# Reading a nanobody interface with a bacterial N-acetyltransferase

The starting design is a 112-residue nanobody (VHH) modelled against one face of a bacterial N-acetyltransferase.

Target sequence: MSDSPVIVVHNADRQRYELRDGDTVVGYTQYHPDGDVQLVFDHTEVDNAYTGRGLSSTLVRFALDDVRARGKRVVPICAIVDAYIEKHPEYRDIAD

Starting design: EVQLVESGGGLVQAGGSLRLSCVASGISFESIHVAWYRQPPGNERDWVATINKKYIYAADSVKGRFTVSRDNAKNTLYLQMNSLEPEDTATYYCWDDWGNIWGQGTLVTVSS

The predicted pose of the binder on its target:
């Protein structure tokens, strides 16, 4: 849509991964820790202007890769993350 | 279209109980993905509990006190809140994950 790429950033202070178009957050997936190991992903959204570009998949893939790299597990209670894992069984090893 | 209407809020003394209802229309109950959120005065909305076809899950701050359930015959989702504390004072919203739809909210005030 713009000339600059949309990227994914981990905002640890807000406990979410963000899609950013420049400085603007255009989507996010948010989590809440449950104990030391589990991250409960409760909410995911992408701004309507940015839908249809595969950005929710890009966002979720980045988040799941980062969760694995940090040695954590995912409880995918939001629909978007749950659906992503169903389609990509390589992430079932970290899903509860 | 999906519509969500919360009810059951009110004034309750600390240690008391309330049961909130969320009446849903336009949702397939086989695919229900509804969560409860709350917004304390002057604060952002905060996740409380989720029910969907795979999970029933509650935030650490309410585990053991709040229980989410559903009555398919009435198209109604419930939040049973026990052992209420003044910190539970908030407007409670239900949210449809599928459609990103919020209800109008129901106010819960817990007095000491």
């Amino acid at each position: 849509m713009s000339d600059s790429p949309v990227i994914v950033v981990h905002n640890a202070d807000r406990q979410r991964y963000e899609l950013r178009d420049g400085d603007t957050v255009v989507g996010y997936t948010q989590y809440h820790p449950d104990g030391d190991v589990q991250l409960v992903f409760d909410h995911t959204e992408v701004d309507n202007a940015y839908t249809g570009r595969g950005l929710s998949s890009t966002l979720v893939r980045f988040a799941l890769d980062d969760v694995r790299a940090r040695g954590k597990r995912v409880v995918p209670i939001c629909a978007i993350v749950d659906a992503y894992i169903e389609k990509h069984p390589e992430y079932r090893d970290i899903a509860d | 279209e999906v519509q969500l209407v919360e009810s059951g809020g009110g004034l309750v003394q600390a240690g008391g109980s309330l049961r909130l209802s969320c009446v849903a229309s336009g949702i397939s109950f086989e695919s229900i993905h509804v969560a409860w959120y709350r917004q304390p005065p002057g604060n952002e909305r905060d996740w409380v509990a989720t029910i969907n076809k795979k999970y029933i899950y509650a935030a650490d701050s309410v585990k053991g006190r709040f229980t989410v359930s559903r009555d398919n015959a009435k198209n109604t989702l419930y939040l049973q809140m026990n052992s209420l504390e003044p910190e539970d004072t908030a407007t409670y919203y239900c949210w449809d994950d599928w459609g990103n739809i919020w209800g109008q909210g129901t106010l819960v005030t817990v007095s000491s």

Numbering is sequential along each chain rather than following an antibody scheme. All structures are computed, as is every verdict on whether a mutation helps, harms or preserves binding.

The binder's three CDR loops gather around the target's Val75 to Asp82, a stretch running through a loop into a helix. Its framework lies against neighbouring strands: Tyr37 hydrogen-bonds to target Asp42, and Trp47 rests on target His32, Val40, Asp42 and Ile77. Binder Glu44 forms a salt bridge with target Arg14.

Each trial mutates the parent, meaning the best design so far. Mutations always refer to the binder.

## Trial 1: Tyr55Phe

Tyr55, in CDR2, packs against target Val75, Pro76, Ile77 and Asp96, and hydrogen-bonds to the Asp96 backbone. Does Tyr55Phe strengthen or weaken the complex?

Prediction: It does neither, and the parent stays.

Phenylalanine keeps the packing on target Val75, Pro76 and Ile77 but loses Asp96. The tyrosine hydroxyl appears dispensable.

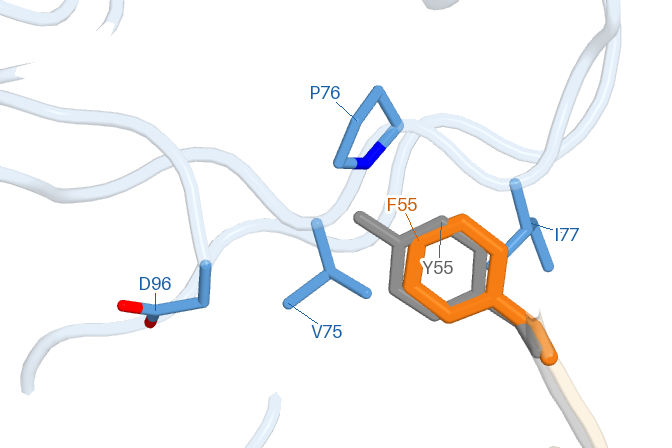
Tyr55Phe beside target Val75, Pro76, Ile77 and Asp96, with the old side chain gray, the new one orange and target residues blue. Here and below, any dashes link polar atoms that lie close in one sampled model; only those that persist from model to model count as bonds in the text.

## Trial 2: His33Ile + Tyr55Val + Tyr57Leu

His33, in CDR1, touches target Ala79. In CDR2, Tyr55 covers target Val75 to Ile77, while Tyr57 packs on target Val40, Val75 and Ile77 and hydrogen-bonds to Asp34 and Gln38. How does this variant compare with the parent?

Prediction: It probably falls far short.

No reliable binding arrangement emerges. Replacing three rings with aliphatic side chains may remove too much contact surface, but no single mutation can be blamed.

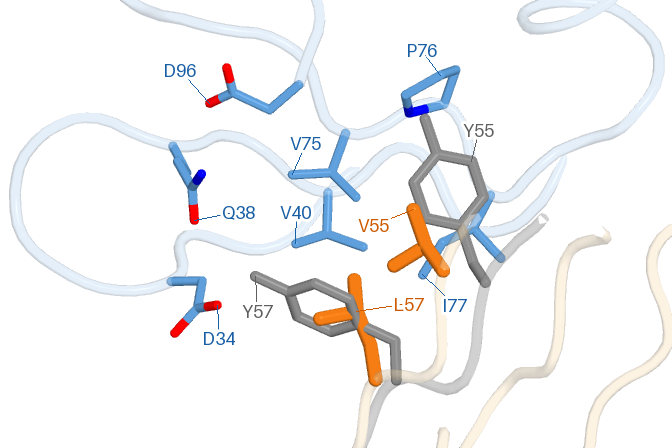
Tyr55Val and Tyr57Leu near target Asp34, Val40, Val75 and Ile77.

## Trial 3: Trp98Ile + Gly99Arg

Neither of these CDR3 residues has a lasting contact with the target. Does the variant bind more tightly than the parent?

Prediction: No, binding is essentially unchanged.

Ile98 only grazes target Ala79, and Arg99 finds no steady partner. Both seem too peripheral to matter much.

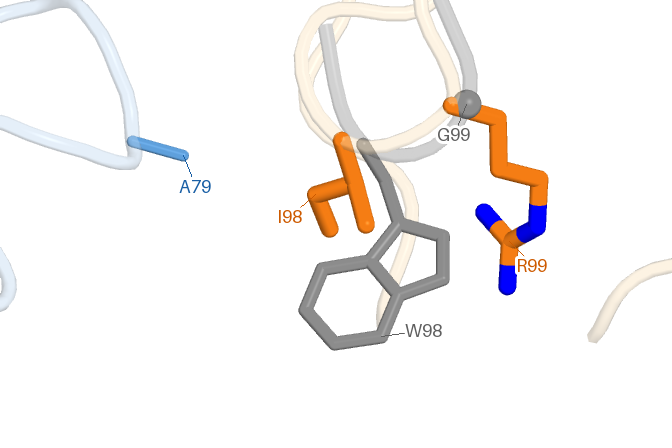
Trp98Ile and Gly99Arg with target Ala79.

## Trial 4: Lys54Ser + Asp97Phe

Lys54, in CDR2, forms salt bridges with target Asp82 and Glu86. Asp97, in CDR3, packs against target Ala79 and hydrogen-bonds to its backbone. Does this pair strengthen or weaken the complex?

Prediction: It weakens the complex greatly.

The binder has no dependable placement. Serine cannot form salt bridges, and phenylalanine cannot replace the carboxylate's hydrogen bond. Either loss could be responsible.

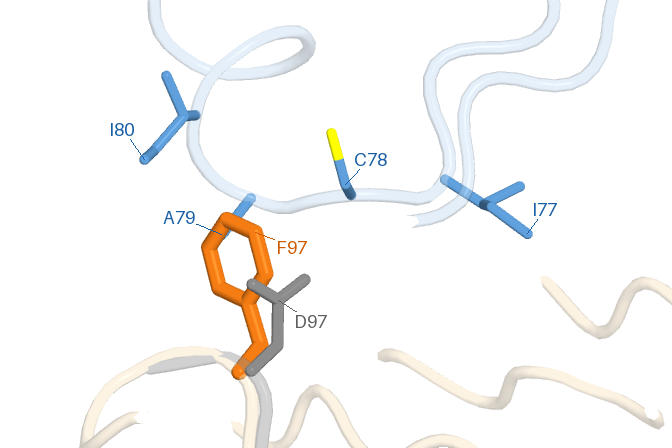
Asp97Phe, laid onto the parent's pose, beside target Ile77, Cys78, Ala79 and Ile80.

## Trial 5: Asp97Val

Here Asp97 changes alone, putting a small hydrophobic side chain where the carboxylate meets the target's Ala79 backbone. How does the variant measure up to the parent?

Prediction: It probably does much worse.

This one mutation leaves the docking unresolved. Target Ala79 lies at the start of a helix, where exposed backbone NH groups often welcome a negatively charged acceptor. Aspartate plausibly fills that role, which valine cannot.

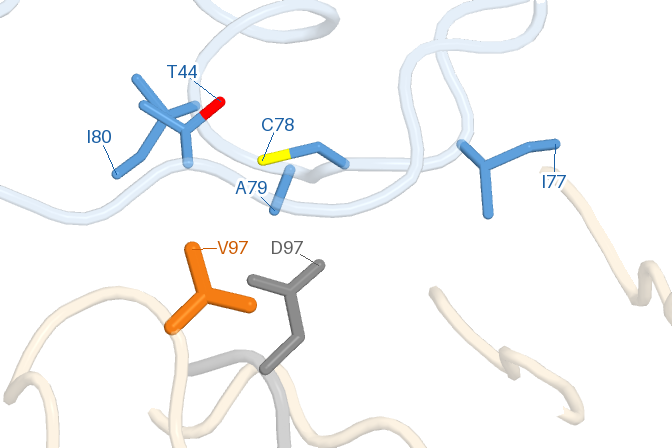
Asp97Val beside target Thr44 and Ile77 to Ile80.

## Trial 6: His33Trp + Trp98Ile

His33 touches only target Ala79, and Trp98 has no steady contact. Does this variant bind more tightly than the parent?

Prediction: Yes, it binds more tightly. Both mutations enter the new parent.

Trp33 spreads across target Ile77, Cys78, Ala79 and Asp82, while Ile98 just brushes Ala79. Binder Tyr37 and Tyr55 each give up a hydrogen bond. The broad indole ring is the likelier source of the gain, although neither mutation is tested alone.

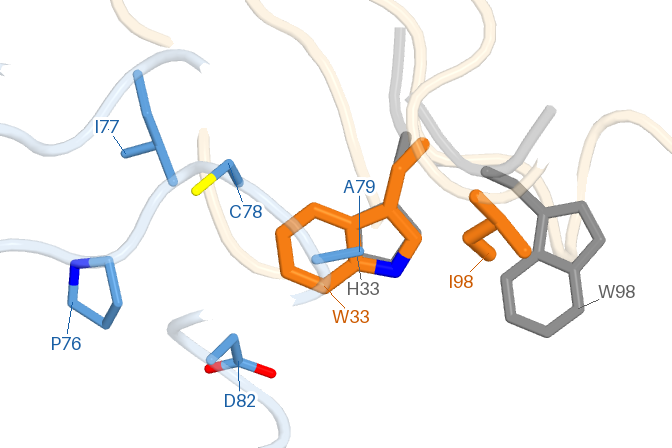
His33Trp and Trp98Ile near target Pro76 to Ala79 and Asp82.

## Trial 7: Trp33Gly + Tyr57Ile + Asp97Ser

Trp33 covers the target's loop-to-helix junction. Tyr57 bonds to target Asp34 and packs on Val40, Val75 and Ile77, while Asp97 touches target Cys78 and bonds to the Ala79 backbone. Do these mutations strengthen or weaken the complex?

Prediction: They weaken it severely.

No convincing complex forms. Glycine removes the indole altogether, and serine is shorter than aspartate and uncharged. These are plausible causes, but the three effects cannot be separated.

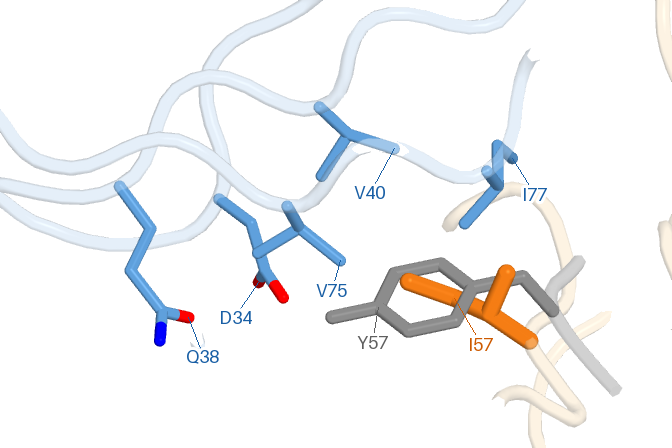
Tyr57Ile near target Asp34, Gln38, Val40, Val75 and Ile77.

## Trial 8: Trp33His + Thr50Ile

Trp33 spans target Ile77 to Ala79 and Asp82, and Thr50, in CDR2, also touches Ile77. How does this variant fare against the parent?

Prediction: It probably underperforms.

His33 hydrogen-bonds to target Asp82 and the Ile77 backbone, and Ile50 still touches Ile77. However, the binder shifts: its Trp47 gains packing, but Tyr37 loses hydrogen bonds and Glu44 loses its salt bridge. The smaller ring, the bulkier residue at 50, or both may unsettle the fit.

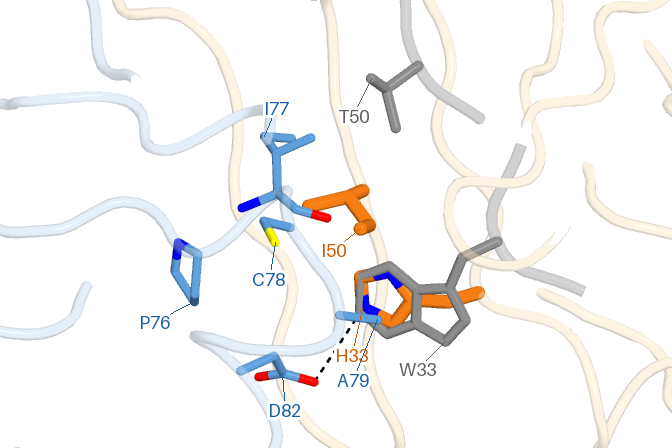
Trp33His and Thr50Ile beside target Pro76 to Ala79 and Asp82.

## Trial 9: Ser28Thr

Ser28, in CDR1, makes no sustained contact with the target. Does Ser28Thr bind more tightly than the parent?

Prediction: No, it binds about as well.

Threonine also stays clear of the target, so its extra methyl group presumably has nothing to meet.

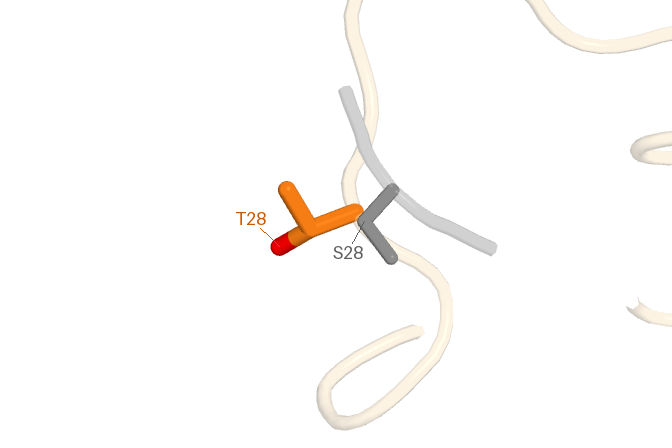
Ser28Thr, with no target residue close enough to draw.

## Trial 10: Trp33Leu

Leucine keeps position 33 hydrophobic but replaces the ring lying over target Ile77, Cys78, Ala79 and Asp82. Does it strengthen or weaken the complex?

Prediction: It weakens the complex sharply.

The variant finds no trustworthy pose. Since only Trp33 changes, hydrophobicity alone seems insufficient here, and a broad, flat side chain probably fits better.

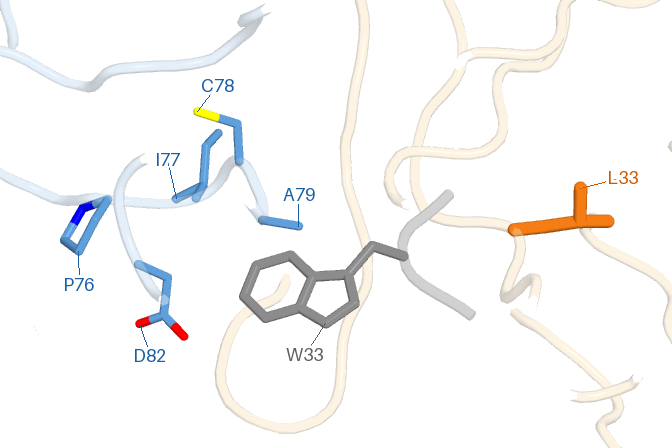
Trp33Leu, laid onto the parent's pose, beside target Pro76 to Ala79 and Asp82.

## Trial 11: Tyr55Trp + Asp97Glu

Tyr55 rests on target Val75 to Ile77, and Asp97 meets target Cys78 and the Ala79 backbone. How do these larger relatives compare with the parent's residues?

Prediction: The variant probably performs worse.

Trp55 reaches target Asp96 and bonds to the Pro76 backbone, and Glu97 keeps aspartate's contacts. Yet binder Trp33 loses target Ile77, and binder Tyr37 loses its bond to the target's Asp42 backbone. Extra bulk at either position may push neighbouring contacts apart.

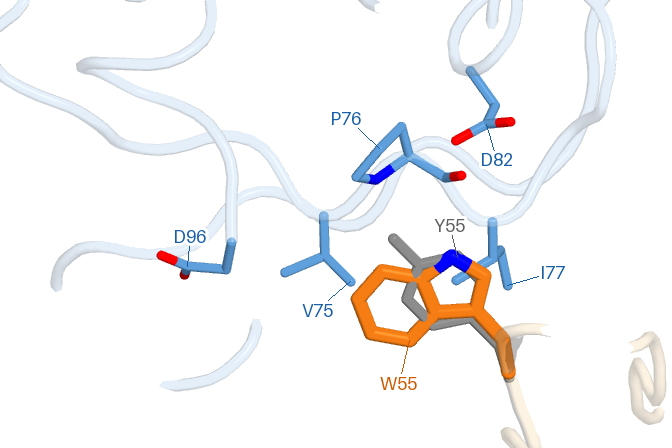
Tyr55Trp near target Val75, Pro76, Ile77, Asp82 and Asp96.

## Trial 12: Asn52His

Asn52, in CDR2, hydrogen-bonds to the backbone of target Ile77. Does Asn52His bind more tightly than the parent?

Prediction: No, binding is far weaker.

The binder's position becomes uncertain. Histidine can also form hydrogen bonds, but its larger, rigid ring may not fit where the compact amide does.

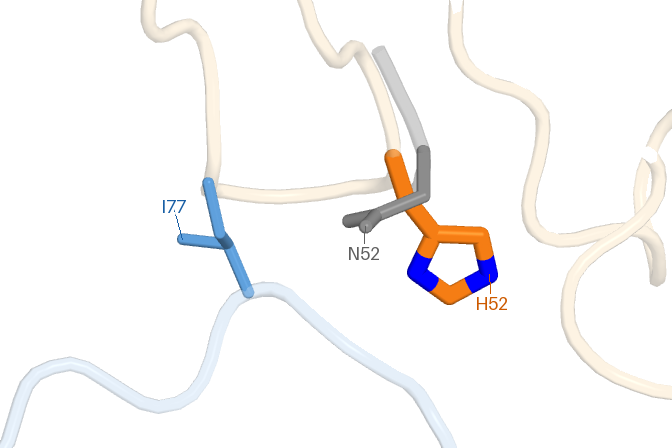
Asn52His beside target Ile77.

## Trial 13: Asn100Gln

Asn100, in CDR3, leans on Glu45 in a target strand. Does Asn100Gln strengthen or weaken the complex?

Prediction: It strengthens the complex, and this variant becomes the parent.

Gln100 hydrogen-bonds to the backbone of target Thr44 and Val46, and binder Trp95 now packs on target Glu45. An unfavorable approach between binder Asp60 and target Asp34 also disappears. The extra methylene probably lets the amide reach the strand's backbone.

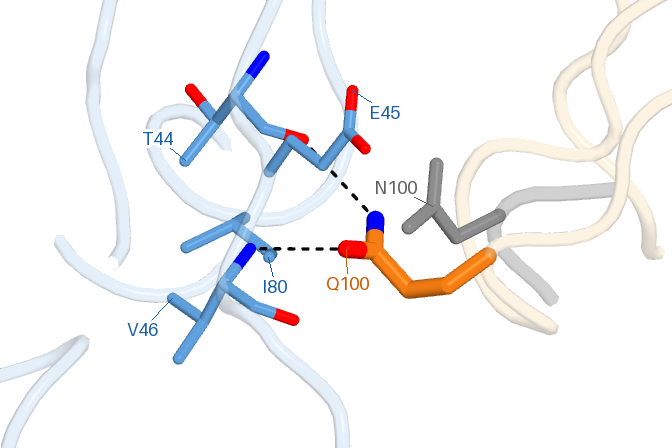
Asn100Gln near target Thr44, Glu45, Val46 and Ile80.

## Trial 14: Ser31Thr

Ser31, in CDR1, has no regular partner on the target. How does Ser31Thr compare with the parent?

Prediction: It probably matches the parent, which is retained.

Thr31 gains no lasting contact, consistent with a position outside the interface.

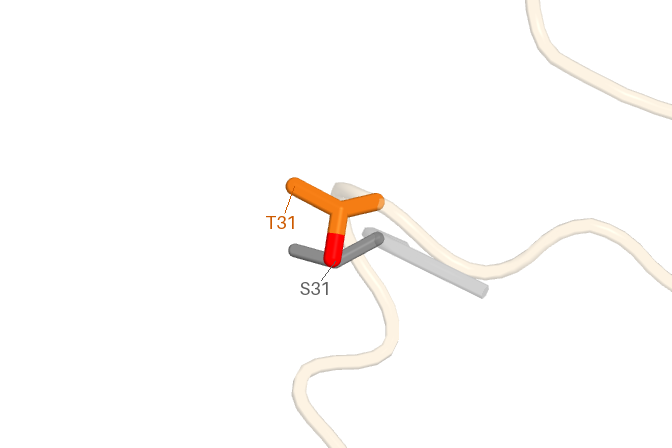
Ser31Thr, with no target residue near enough to show.

## Trial 15: Trp33Tyr + Thr50Leu

Trp33 and Thr50 both touch target Ile77, and Trp33 extends over Cys78, Ala79 and Asp82. Does this variant bind more tightly than the parent?

Prediction: No, it binds much more weakly.

Tyr33 keeps the other contacts and hydrogen-bonds to target Asp82, but loses Ile77, which Leu50 still touches. These modest differences do not fully explain so large a drop. As in trial 8, a smaller ring at 33 comes with a larger residue at 50, so either may be at fault.

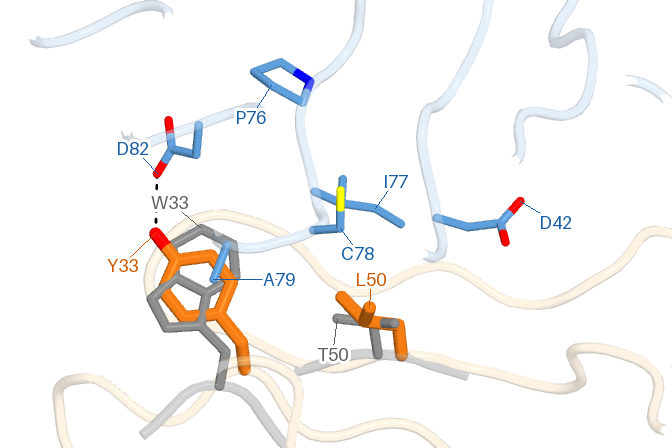
Trp33Tyr and Thr50Leu near target Asp42, Pro76 to Ala79 and Asp82.

## Trial 16: Trp95Tyr + Asp97Leu

In CDR3, Trp95 packs against target His43 and Glu45, and Asp97 bonds to the target's Ala79 backbone. Does this pair strengthen or weaken the complex?

Prediction: It weakens the complex considerably.

No well-defined pose remains. Losing the carboxylate could be enough, as trial 5 suggests, so the effect of Tyr95 stays unknown.

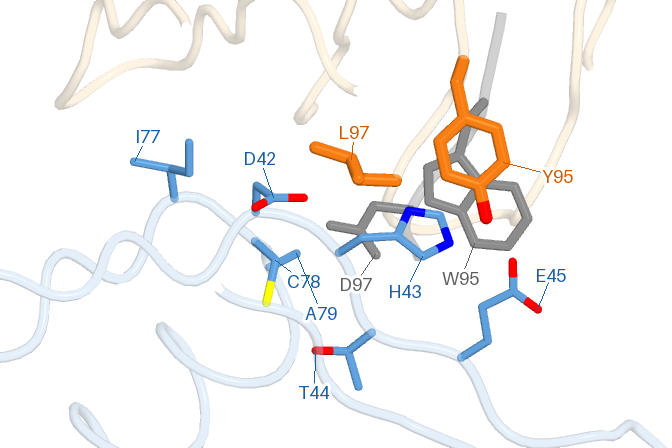
Trp95Tyr and Asp97Leu near target Asp42 to Glu45 and Ile77 to Ala79.

## Trial 17: Trp33Leu + Tyr55Gly + Tyr57Ile

These three aromatic residues surround target Ile77, with Trp33 on the helix side and the tyrosines toward Val75. How does the variant stand against the parent?

Prediction: It probably ranks far below it.

Leu33 touches only target Ala79, Ile57 only Ile77, and Gly55 nothing steadily. New hydrogen bonds from binder Trp95 and Trp102 do not compensate. Trp33Leu, damaging on its own in trial 10, could account for the decline.

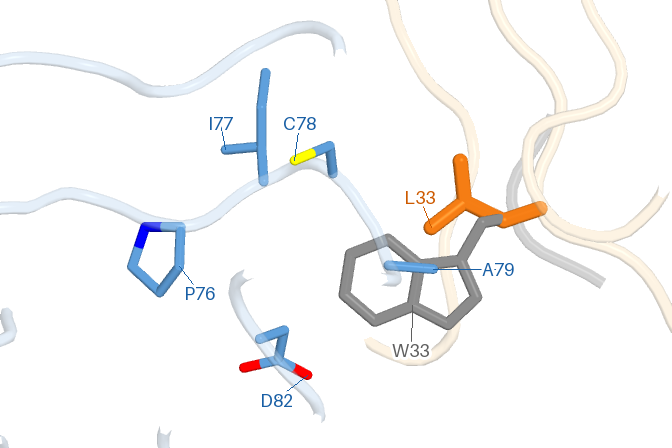
Trp33Leu beside target Pro76 to Ala79 and Asp82.

## Trial 18: Lys54Gln + Tyr55Thr + Tyr57Phe

Lys54 pairs with target Asp82 and Glu86, Tyr55 covers target Val75 to Ile77, and Tyr57 touches target Val40, Val75 and Ile77. Does this CDR2 variant bind more tightly than the parent?

Prediction: No, binding is about the same, so the parent stays.

Gln54 and Thr55 make no steady contacts, and Phe57 retains only target Ile77. The salt bridges and Tyr55's packing apparently contribute little in this parent.

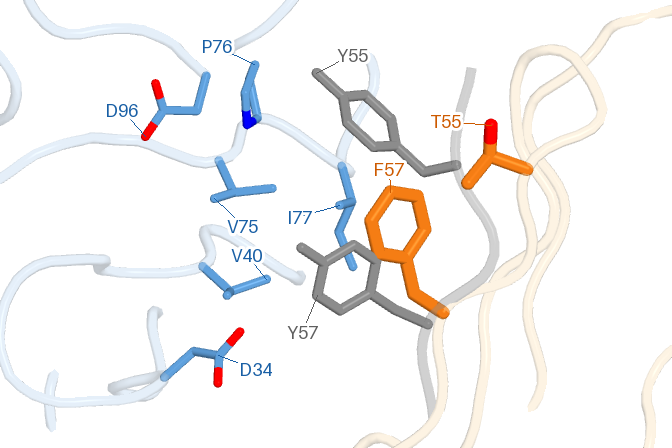
Tyr55Thr and Tyr57Phe near target Asp34, Val40, Val75 to Ile77 and Asp96.

## Trial 19: Val34Leu + Lys53Thr + Ala58Tyr

Binder Val34, in CDR1, and Lys53 and Ala58, in CDR2, all lack steady target contacts. Do these mutations strengthen or weaken the complex?

Prediction: They strengthen it, and all three are kept.

None of the new side chains contacts the target steadily. Binder Trp102 gains a hydrogen bond to target Glu45, while binder Thr50 loses target Ile77 and Lys54 loses target Asp82. The contacts do not clearly explain the gain, which may reflect altered loop support.

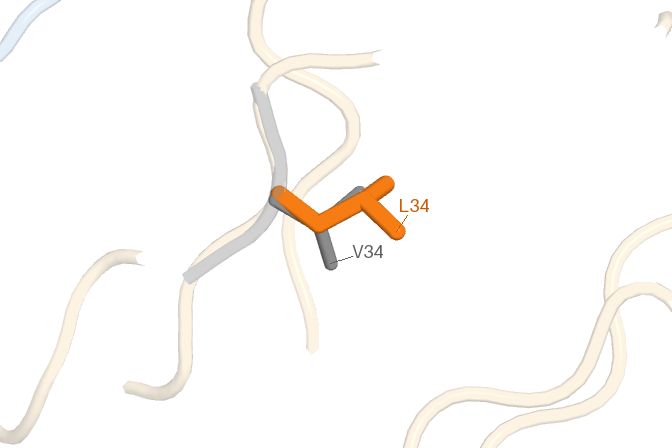
Val34Leu, with no target residue within drawing range.

## The best design and what the target favors

The trial 19 variant is the best overall, with a confidently modelled interface and far better predicted binding than the start. It carries His33Trp + Val34Leu + Lys53Thr + Ala58Tyr + Trp98Ile + Asn100Gln.

Final design: EVQLVESGGGLVQAGGSLRLSCVASGISFESIWLAWYRQPPGNERDWVATINTKYIYYADSVKGRFTVSRDNAKNTLYLQMNSLEPEDTATYYCWDDIGQIWGQGTLVTVSS

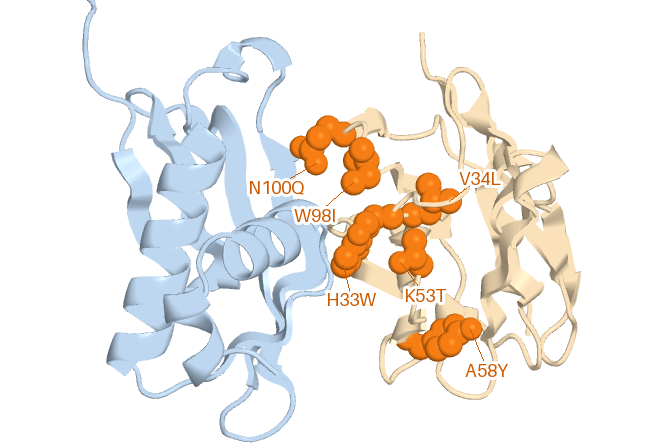
The final complex, with the target pale blue, the binder pale orange and side chains that differ from the start as orange spheres.

The predictions favor a broad tryptophan at binder position 33, covering target Ile77 to Ala79 and Asp82. They also favor well-placed polar groups facing the target's backbone: aspartate at 97 for Ala79 and glutamine at 100 for Thr44 and Val46. Asparagine is preferred to histidine at 52, although its bond to target Ile77 is not a steady feature of the final model.

Binder Tyr37, Trp47, Trp95 and Trp102 supply aromatic contacts along the target's strands, around Asp42 to Glu45, while binder Glu44 pairs with target Arg14. None is mutated alone, so their individual importance is untested. Binder Tyr57 rests on target Ile77, and phenylalanine appears tolerable there. Positions 28, 31, 54, 55, 98 and 99 seem more permissive.

The predictions argue against shrinking Trp33, making position 97 hydrophobic or enlarging Asn52. They also disfavor, in the combinations tried, bulkier residues at 50 and enlarging 55 and 97 together.